Substitutions in a minibinder against a Butyrivibrio NifX-family protein

The target is a predicted Fe-Mo cluster-binding protein of the NifX family, from Butyrivibrio.

Target sequence: MKNGAYRVAIASTDNHHVDQHFGRAESFLIVDVDSDGNYEEIEQRFVIPVCEGGYHNGEKLKKGAEGLLDCNFVLAAKIGNGARAELEERGIFAFEIPGRVDESLKKLDSLIKLLDEMNSSAQVSK

Starting minibinder: SERLFREIKEIIEAMFREGLITRDVYEKALAMRRSLKEAGDILGAKNFHYFLVRAYKELRKRRQ

Predicted structure:
């Protein structure tokens, strides 16, 4: 795996700012980031908020993570430890990077580029 | 906090000492740590720390 392309779910009310707590988000902006760090908005994905409605958090947490299985990363203003753990079991990593979506994605991409270098420098990844 | 930045440095050094990353990557990781520290970017440092913890675990698994 070497191309740097990945999918991000962004907790946003206006599709311009990373402004929502993961568990309270009613929708996610789904974007694809290419190897050059440019991104394309794919869809707005509507969800039942994980932390609202009075249901057991465990069941809602699993359903929330399952709705994002195509994503590699999540951006939110905040995310609780339980939600992080549920996403991590599915290979999804969440980061708290509030702010403008374009600026937050640049910060994320810097981390991903370093990860790619770590994987490559250790040895050829298969 | 100083503890957060110390932990970040310790993980990067462990990765290098264990041969999981090259010197070039080690220096780039330390540069990112320095940039975050100089900017006082605590949230960025928390994200970097979380990232490094996961990367360290994954790289160790792959060496097996």
């Amino acid at each position: 795996m070497k191309n740097g392309a990945y999918r991000v779910a962004i907790a946003s009310t206006d599709n311009h700012h990373v402004d929502q707590h993961f568990g309270r988000a009613e929708s996610f902006l789904i974007v694809d980031v290419d190897s050059d760090g440019n991104y394309e908005e794919i869809e707005q994905r509507f969800v039942i908020p994980v932390c609202e409605g009075g249901y057991h958090n465990g069941e809602k947490l699993k359903k929330g993570a399952e709705g994002l299985l195509d994503c590699n990363f999540v951006l939110a203003a905040k995310i609780g430890n339980g939600a992080r753990a549920e996403l991590e079991e599915r290979g999804i990593f969440a980061f708290e990077i509030p702010g403008r979506v374009d600026e937050s994605l640049k910060k994320l991409d810097s981390l991903i580029k370093l990860l790619d270098e770590m994987n490559s420098s250790a040895q050829v990844s298969k | 906090s100083e503890r957060l930045f110390r932990e970040i440095k310790e993980i990067i050094e462990a990765m290098f000492r264990e041969g999981l990353i090259t010197r070039d990557v080690y220096e780039k990781a330390l540069a990112m740590r320095r940039s975050l520290k100089e900017a006082g970017d605590i949230l960025g440092a928390k994200n970097f720390h979380y990232f490094l913890v996961r990367a360290y675990k994954e790289l160790r698994k792959r060496r097996q």

Every structure here, and every gain, loss or tie, is a computational estimate rather than a measurement.

Round 1 tries K28Y/L59T on the starting binder, our first incumbent. K28, in helix 2, forms a salt bridge with target E117, while L59, in helix 3, grazes target M118, N119 and A122. The pair is predicted to be very detrimental to binding and is dropped. The variant has no reliable pose. Losing the charge pair could contribute, but I can't separate that from L59T.

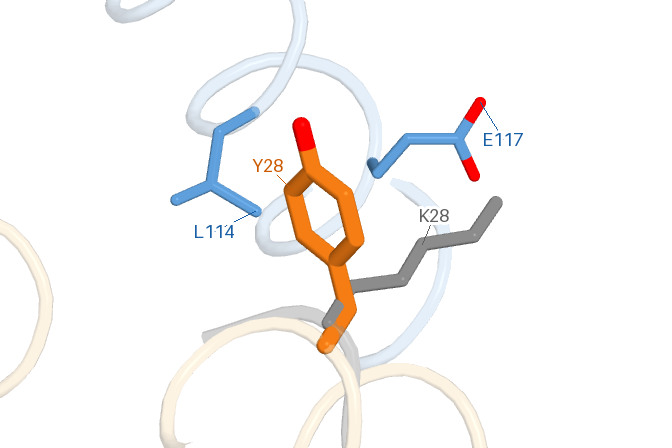
K28Y with target L114 and E117, showing the old side chain in gray, the new one in orange and target residues in blue. The close-ups each come from a single predicted structure, whose polar contacts are dashed; the discussion ignores those that don't recur across predictions.

Round 2 is K46R/F48Y, both in helix 3. K46 has no steady target contact, and F48 rests against target L111 and L114. Under this pair, predicted affinity goes up, making it the incumbent. Y48 keeps both leucine contacts, and R46 still has no steady partner. Tyrosine preserves the aromatic ring that suits this nonpolar patch, but the contacts don't explain the gain or say which substitution earns it.

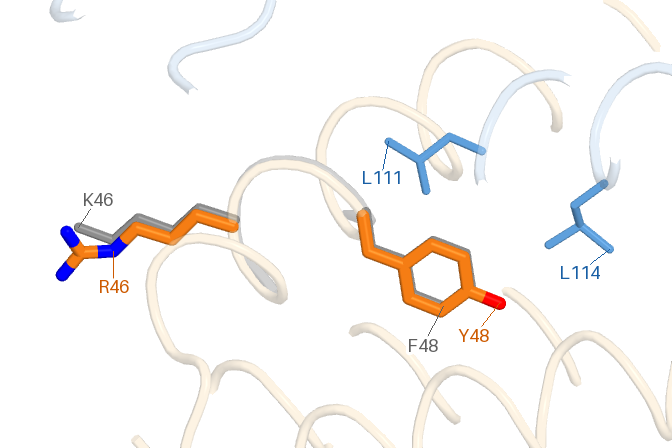
F48Y and K46R, with target L111 and L114.

Round 3 brings L52I/R62Y to helix 3, where L52 brushes target M118 and R62 hydrogen-bonds to target N119. If I had to sum up the prediction in a word, it'd be neutral, so the incumbent stays. I52 sits more fully against target M118, while Y62 loses the hydrogen bond and only skims target K126. A packing gain may offset a polar loss, or neither may matter much.

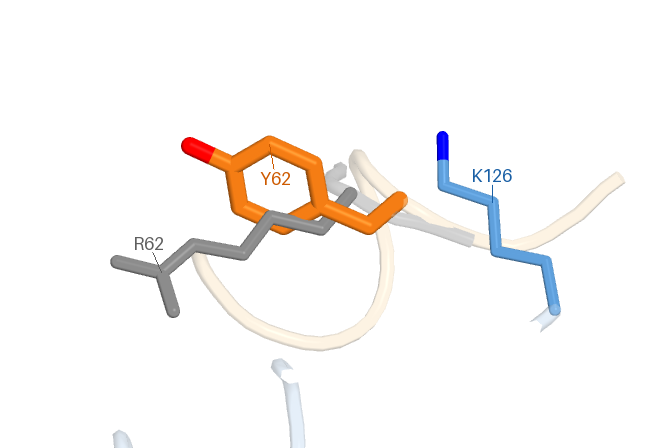
R62Y near target K126, with the old binder laid onto the new pose.

Round 4 tests I21E, at a binder loop residue that leans on target M118. The computed verdict: strongly unfavorable. No convincing bound arrangement emerges. My inference is that glutamate removes a hydrophobic contact and puts a charge where methionine can't compensate it for lost water.

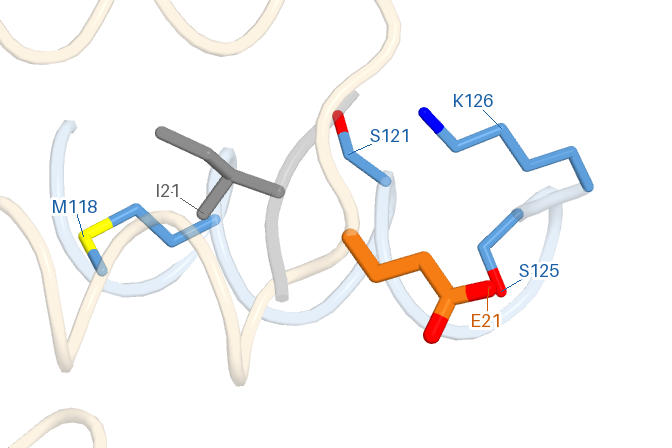
I21E with target M118, S121, S125 and K126.

Round 5 is K28R, at the lysine that pairs with target E117. Taken alone, this variant is predicted to bind less tightly than the incumbent. R28 keeps both the packing and the salt bridge, and binder D24 no longer sits close to the like charge of target E117. Those contacts don't explain the loss, but they do show that preserving a charge pair is no guarantee.

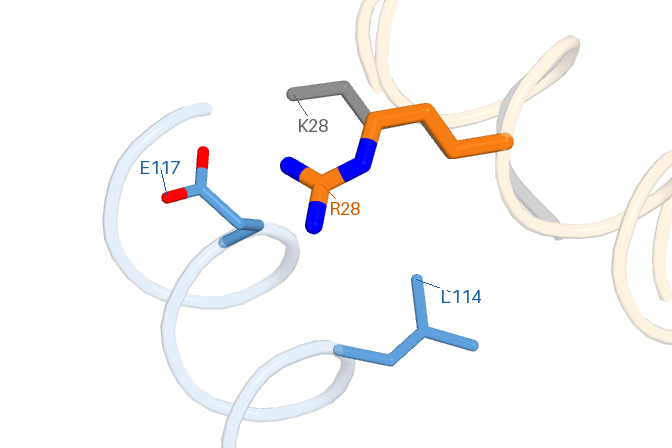
K28R beside target L114 and E117.

Round 6 tries L52Y, at the leucine lightly touching target M118. Applied to this binder, it is predicted to be highly detrimental. Y52 reaches target L114 and M118, but binder M32 loses its packing against target L114, as does binder Y50 against target E88. The large ring probably makes room for itself by disturbing the wider fit.

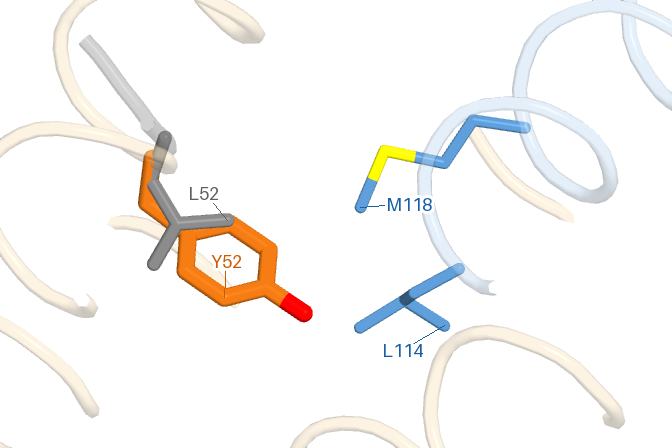
L52Y with target L114 and M118.

Round 7 combines I21E/A29G. I21 contacts target M118, and A29, in helix 2, just reaches target L114 and M118. Under these substitutions, modelled affinity falls steeply, with no dependable pose to inspect. I21E does similar damage alone, so this says little about A29G, although glycine generally destabilizes helices.

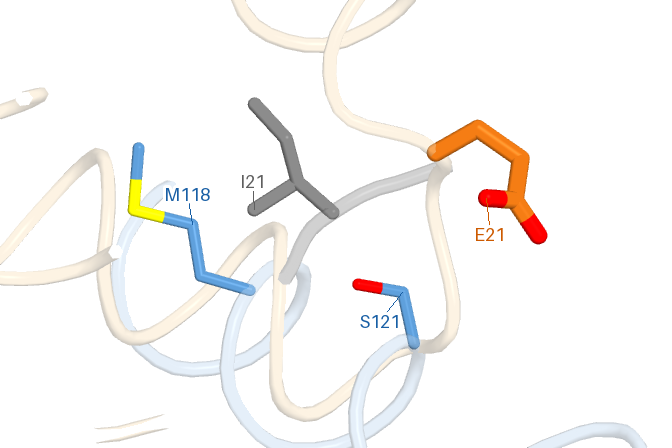
I21E near target M118 and S121, with the variant laid onto the earlier design's pose.

Round 8 is Y48R, replacing the ring that lies against target L111 and L114. My short summary of the prediction: much worse. The binder can no longer be placed with confidence. Both phenylalanine and tyrosine fit here, which suggests that the leucines need a broad nonpolar face that charged arginine can't supply.

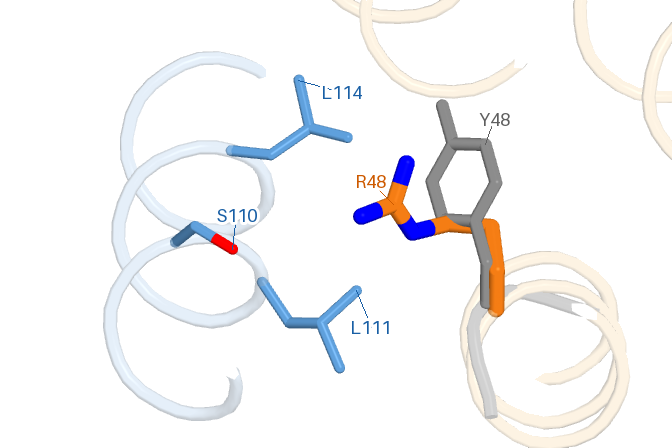
Y48R with target S110, L111 and L114.

Round 9 tests M32S/N47K. M32, in helix 2, lies against target S110 and L114. N47, in helix 3, contacts target F95 and hydrogen-bonds to the backbone of target E96. The predicted effect on binding: very unfavorable, and the pose is uncertain. Serine is probably too short to replace methionine's packing, and lysine can't reproduce the geometry of asparagine's amide. Either or both could be responsible.

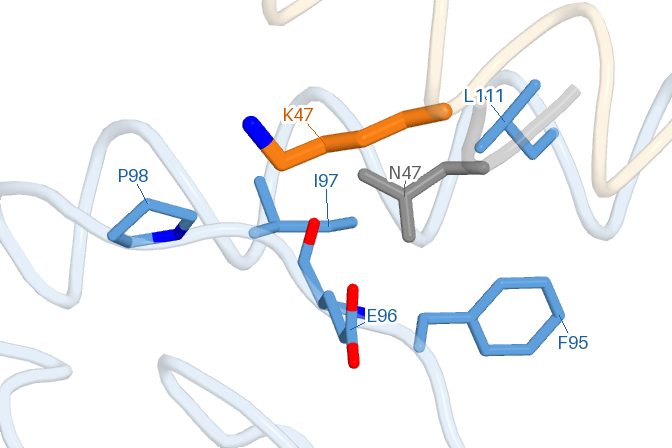
N47K with target F95, E96, I97, P98 and L111.

Round 10 tries R63Q at the end of helix 3, where the arginine has no lasting target contact. By the computation, this variant may well bind as tightly as the incumbent, which stays. Q63 has no steady partner either, the likely reason it matters so little. Binder R46 comes near the like charge of target K78 without an evident net cost.

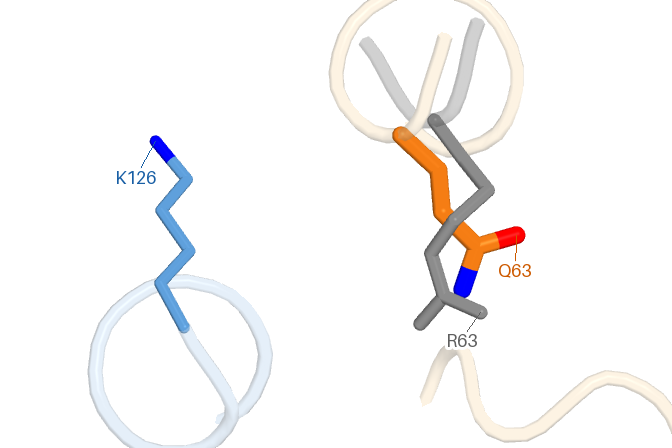
R63Q with target K126.

Round 11 is A29W, at the alanine that grazes target L114 and M118. It is predicted to be severely detrimental to binding, and there is no trustworthy pose. I suspect that the indole simply doesn't fit. A light contact from a small residue need not mean there is a cavity to fill.

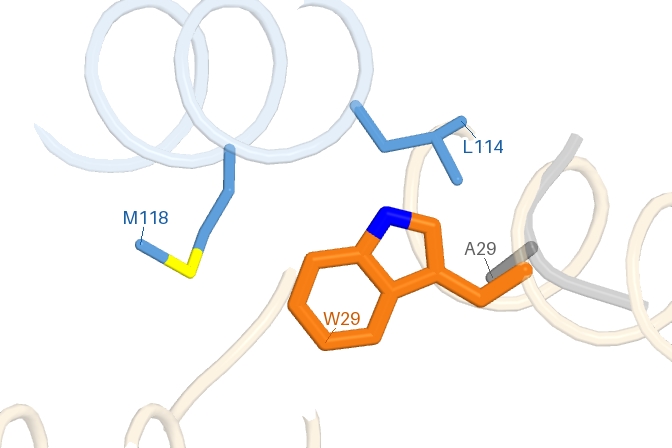
A29W beside target L114 and M118.

Round 12 pairs L20F/L59V. Loop residue L20 skims target M118, S121 and A122, while L59 rests on target M118 in this incumbent. Under the pair, predicted affinity goes down. F20 makes a backbone-to-backbone hydrogen bond with target A122, and V59 now contacts that alanine. Binder T22 gains a backbone hydrogen bond to target S121, and binder L52 settles against target M118. The added contacts don't account for the decline, though valine's modest helix propensity might contribute.

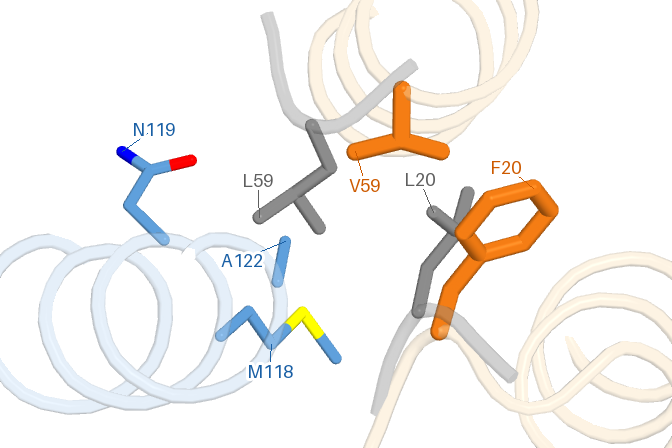
L20F and L59V with target M118, N119 and A122.

Round 13 tests A55V in helix 3, where the alanine only just reaches target L115 and M118. In a word, the prediction is better, and A55V joins K46R/F48Y in the incumbent. V55 and binder L52 both nestle against target M118, and binder R62 hydrogen-bonds to the backbone of target N119. Binder F51 trades target L111 for F93, while binder K28 and Y50 lose packing against target E117 and F95, respectively. A little extra bulk plausibly fills space around the methionine and resettles the interface.

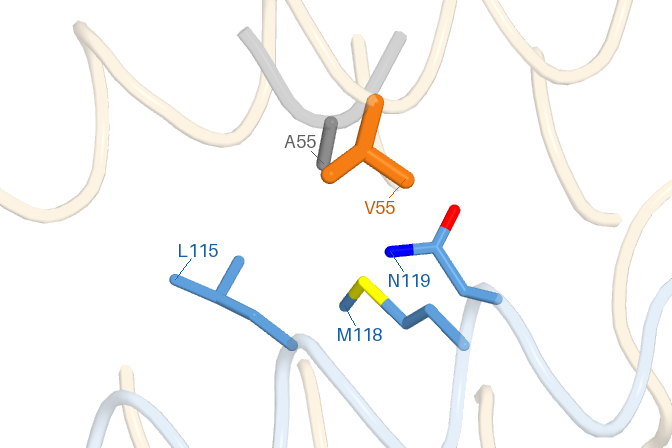
A55V with target L115, M118 and N119.

Round 14 is Y50R. This helix 3 tyrosine lies against target R84 and E88 and hydrogen-bonds to the glutamate. The modelled verdict: unfavorable. R50 still touches target R84, now placing positive charge beside positive charge, and it loses target E88. Binder R54 gains contact with target F93, but the repulsion and lost hydrogen bond probably outweigh that.

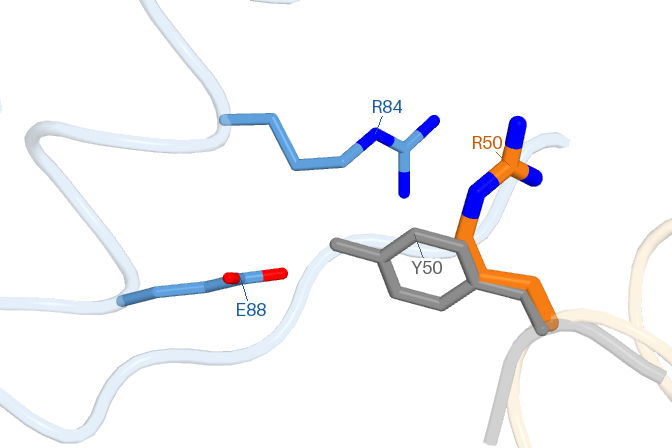
Y50R beside target R84 and E88.

Round 15 tries D41G/R62V. D41, in a binder loop, forms a salt bridge with target K107, and R62 bonds to the backbone of target N119. This variant is expected to bind far less tightly than the incumbent. Neither new residue holds a target contact, and binder R46 ends up near the like-charged target R84. Since replacing R62 is tolerated in round 3, I lean toward the lost salt bridge as the cause, but no variant isolates it.

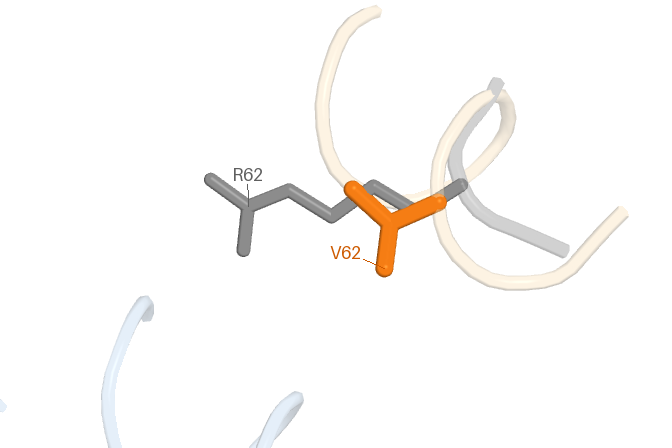
R62V, with the old binder laid onto the new pose and no target residue close enough to draw.

Round 16 tests R63G, again at the arginine with no steady partner. Applied to this binder, it is predicted to be neutral and isn't kept. G63 doesn't engage the target either, and glycine's flexibility presumably costs little so near the chain's end.

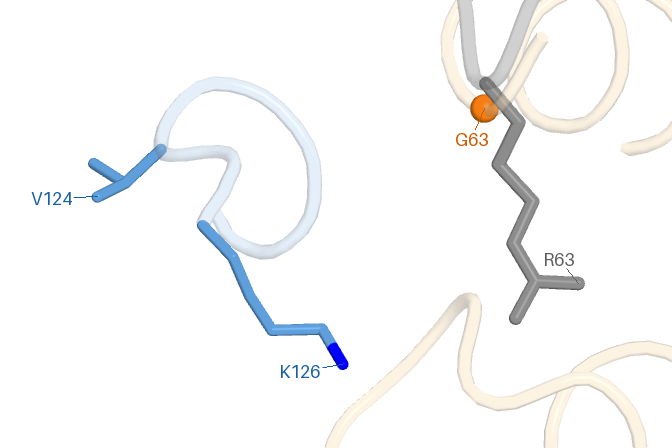
R63G with target V124 and K126.

Round 17 is E58S, at a helix 3 glutamate that brushes target N119. Under E58S, computed affinity rises, and the variant becomes the incumbent. S58 makes no steady target contact itself, but binder R62 adds a hydrogen bond to the side chain of target N119. Residues four apart share a helix face, so removing the glutamate may free R62 from a competing attraction within the binder.

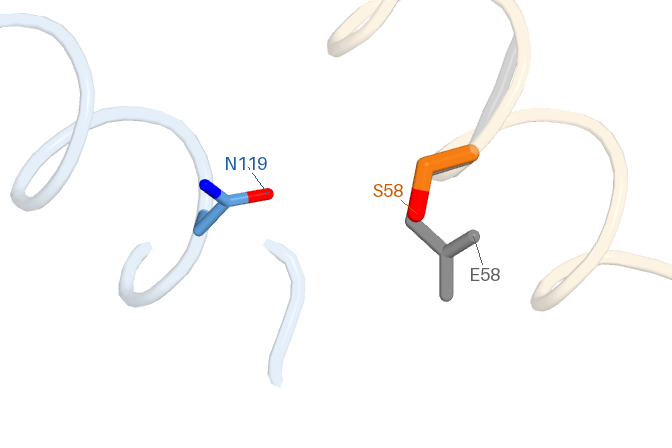
E58S near target N119.

Round 18 tries L59I, where the leucine now rests on target A122. If I had to give the prediction one word, it'd be neutral, and leucine stays. I59 touches the same alanine, so a similarly sized hydrophobic side chain seems to do the same job.

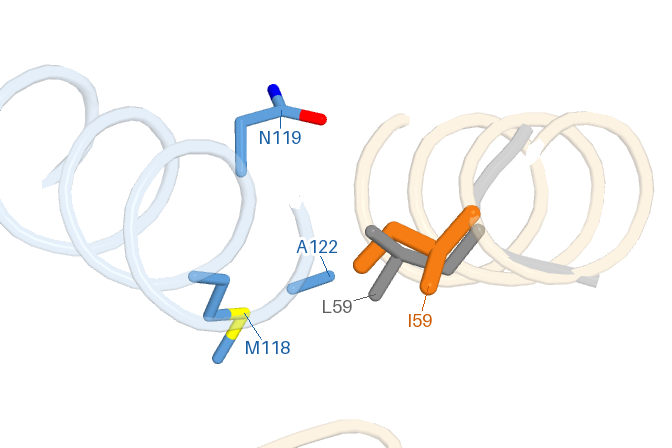
L59I with target M118, N119 and A122.

Round 19 tests V25M in helix 2, where the valine contacts target E117 and M118. The predicted effect: essentially none, so the incumbent stands. M25 keeps those contacts and adds target L114, and binder Y48 picks up target L115, but binder I21 loses target M118. The longer side chain appears to redistribute packing without improving it.

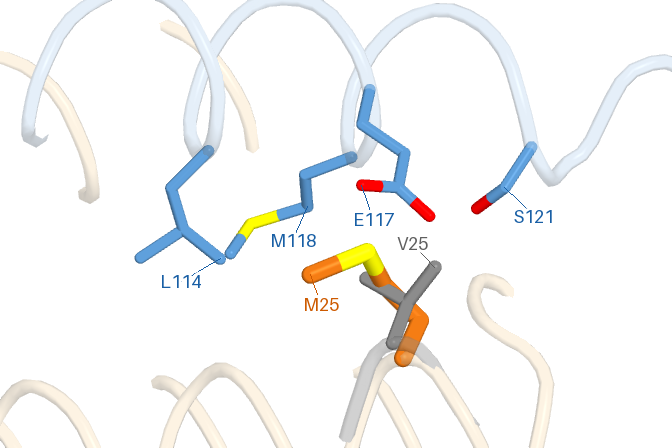
V25M with target L114, E117, M118 and S121.

The best design overall carries K46R/F48Y/A55V/E58S. It is predicted to bind far better than the start, with a confidently modelled interface.

Final sequence: SERLFREIKEIIEAMFREGLITRDVYEKALAMRRSLKEAGDILGARNYHYFLVRVYKSLRKRRQ

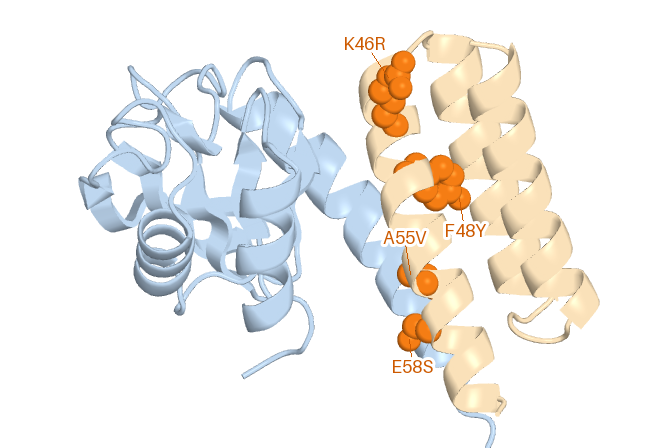
The whole final complex, with the target pale blue, the binder pale orange and side chains that differ from the start as orange spheres.

The predictions favor a closely fitted nonpolar surface over target L111, L114, L115 and M118. On the binder, that means an aromatic ring at 48, a hydrophobic residue at 21 and valine over alanine at 55, with M15, V25 and L52 also gathered around target M118. Binder M32 and F51 extend this surface, F51 reaching the target strand from F93 to F95, although neither is tested alone.

Around that core, the favored design keeps specific polar partners: binder K28 with target E117, binder D41 with target K107, binder N47 with the target E96 backbone, binder Y50 and R54 with target E88, and binder R62 with target N119. Single substitutions support lysine over arginine at 28, tyrosine over arginine at 50, and a small, uncharged serine over glutamate at 58. Binder position 63 looks permissive, while 25 accepts methionine and 59 accepts isoleucine.

What the predictions disfavor is charge at binder positions 21 and 48, large rings at 29 and 52, and a positive side chain at 50, next to target R84.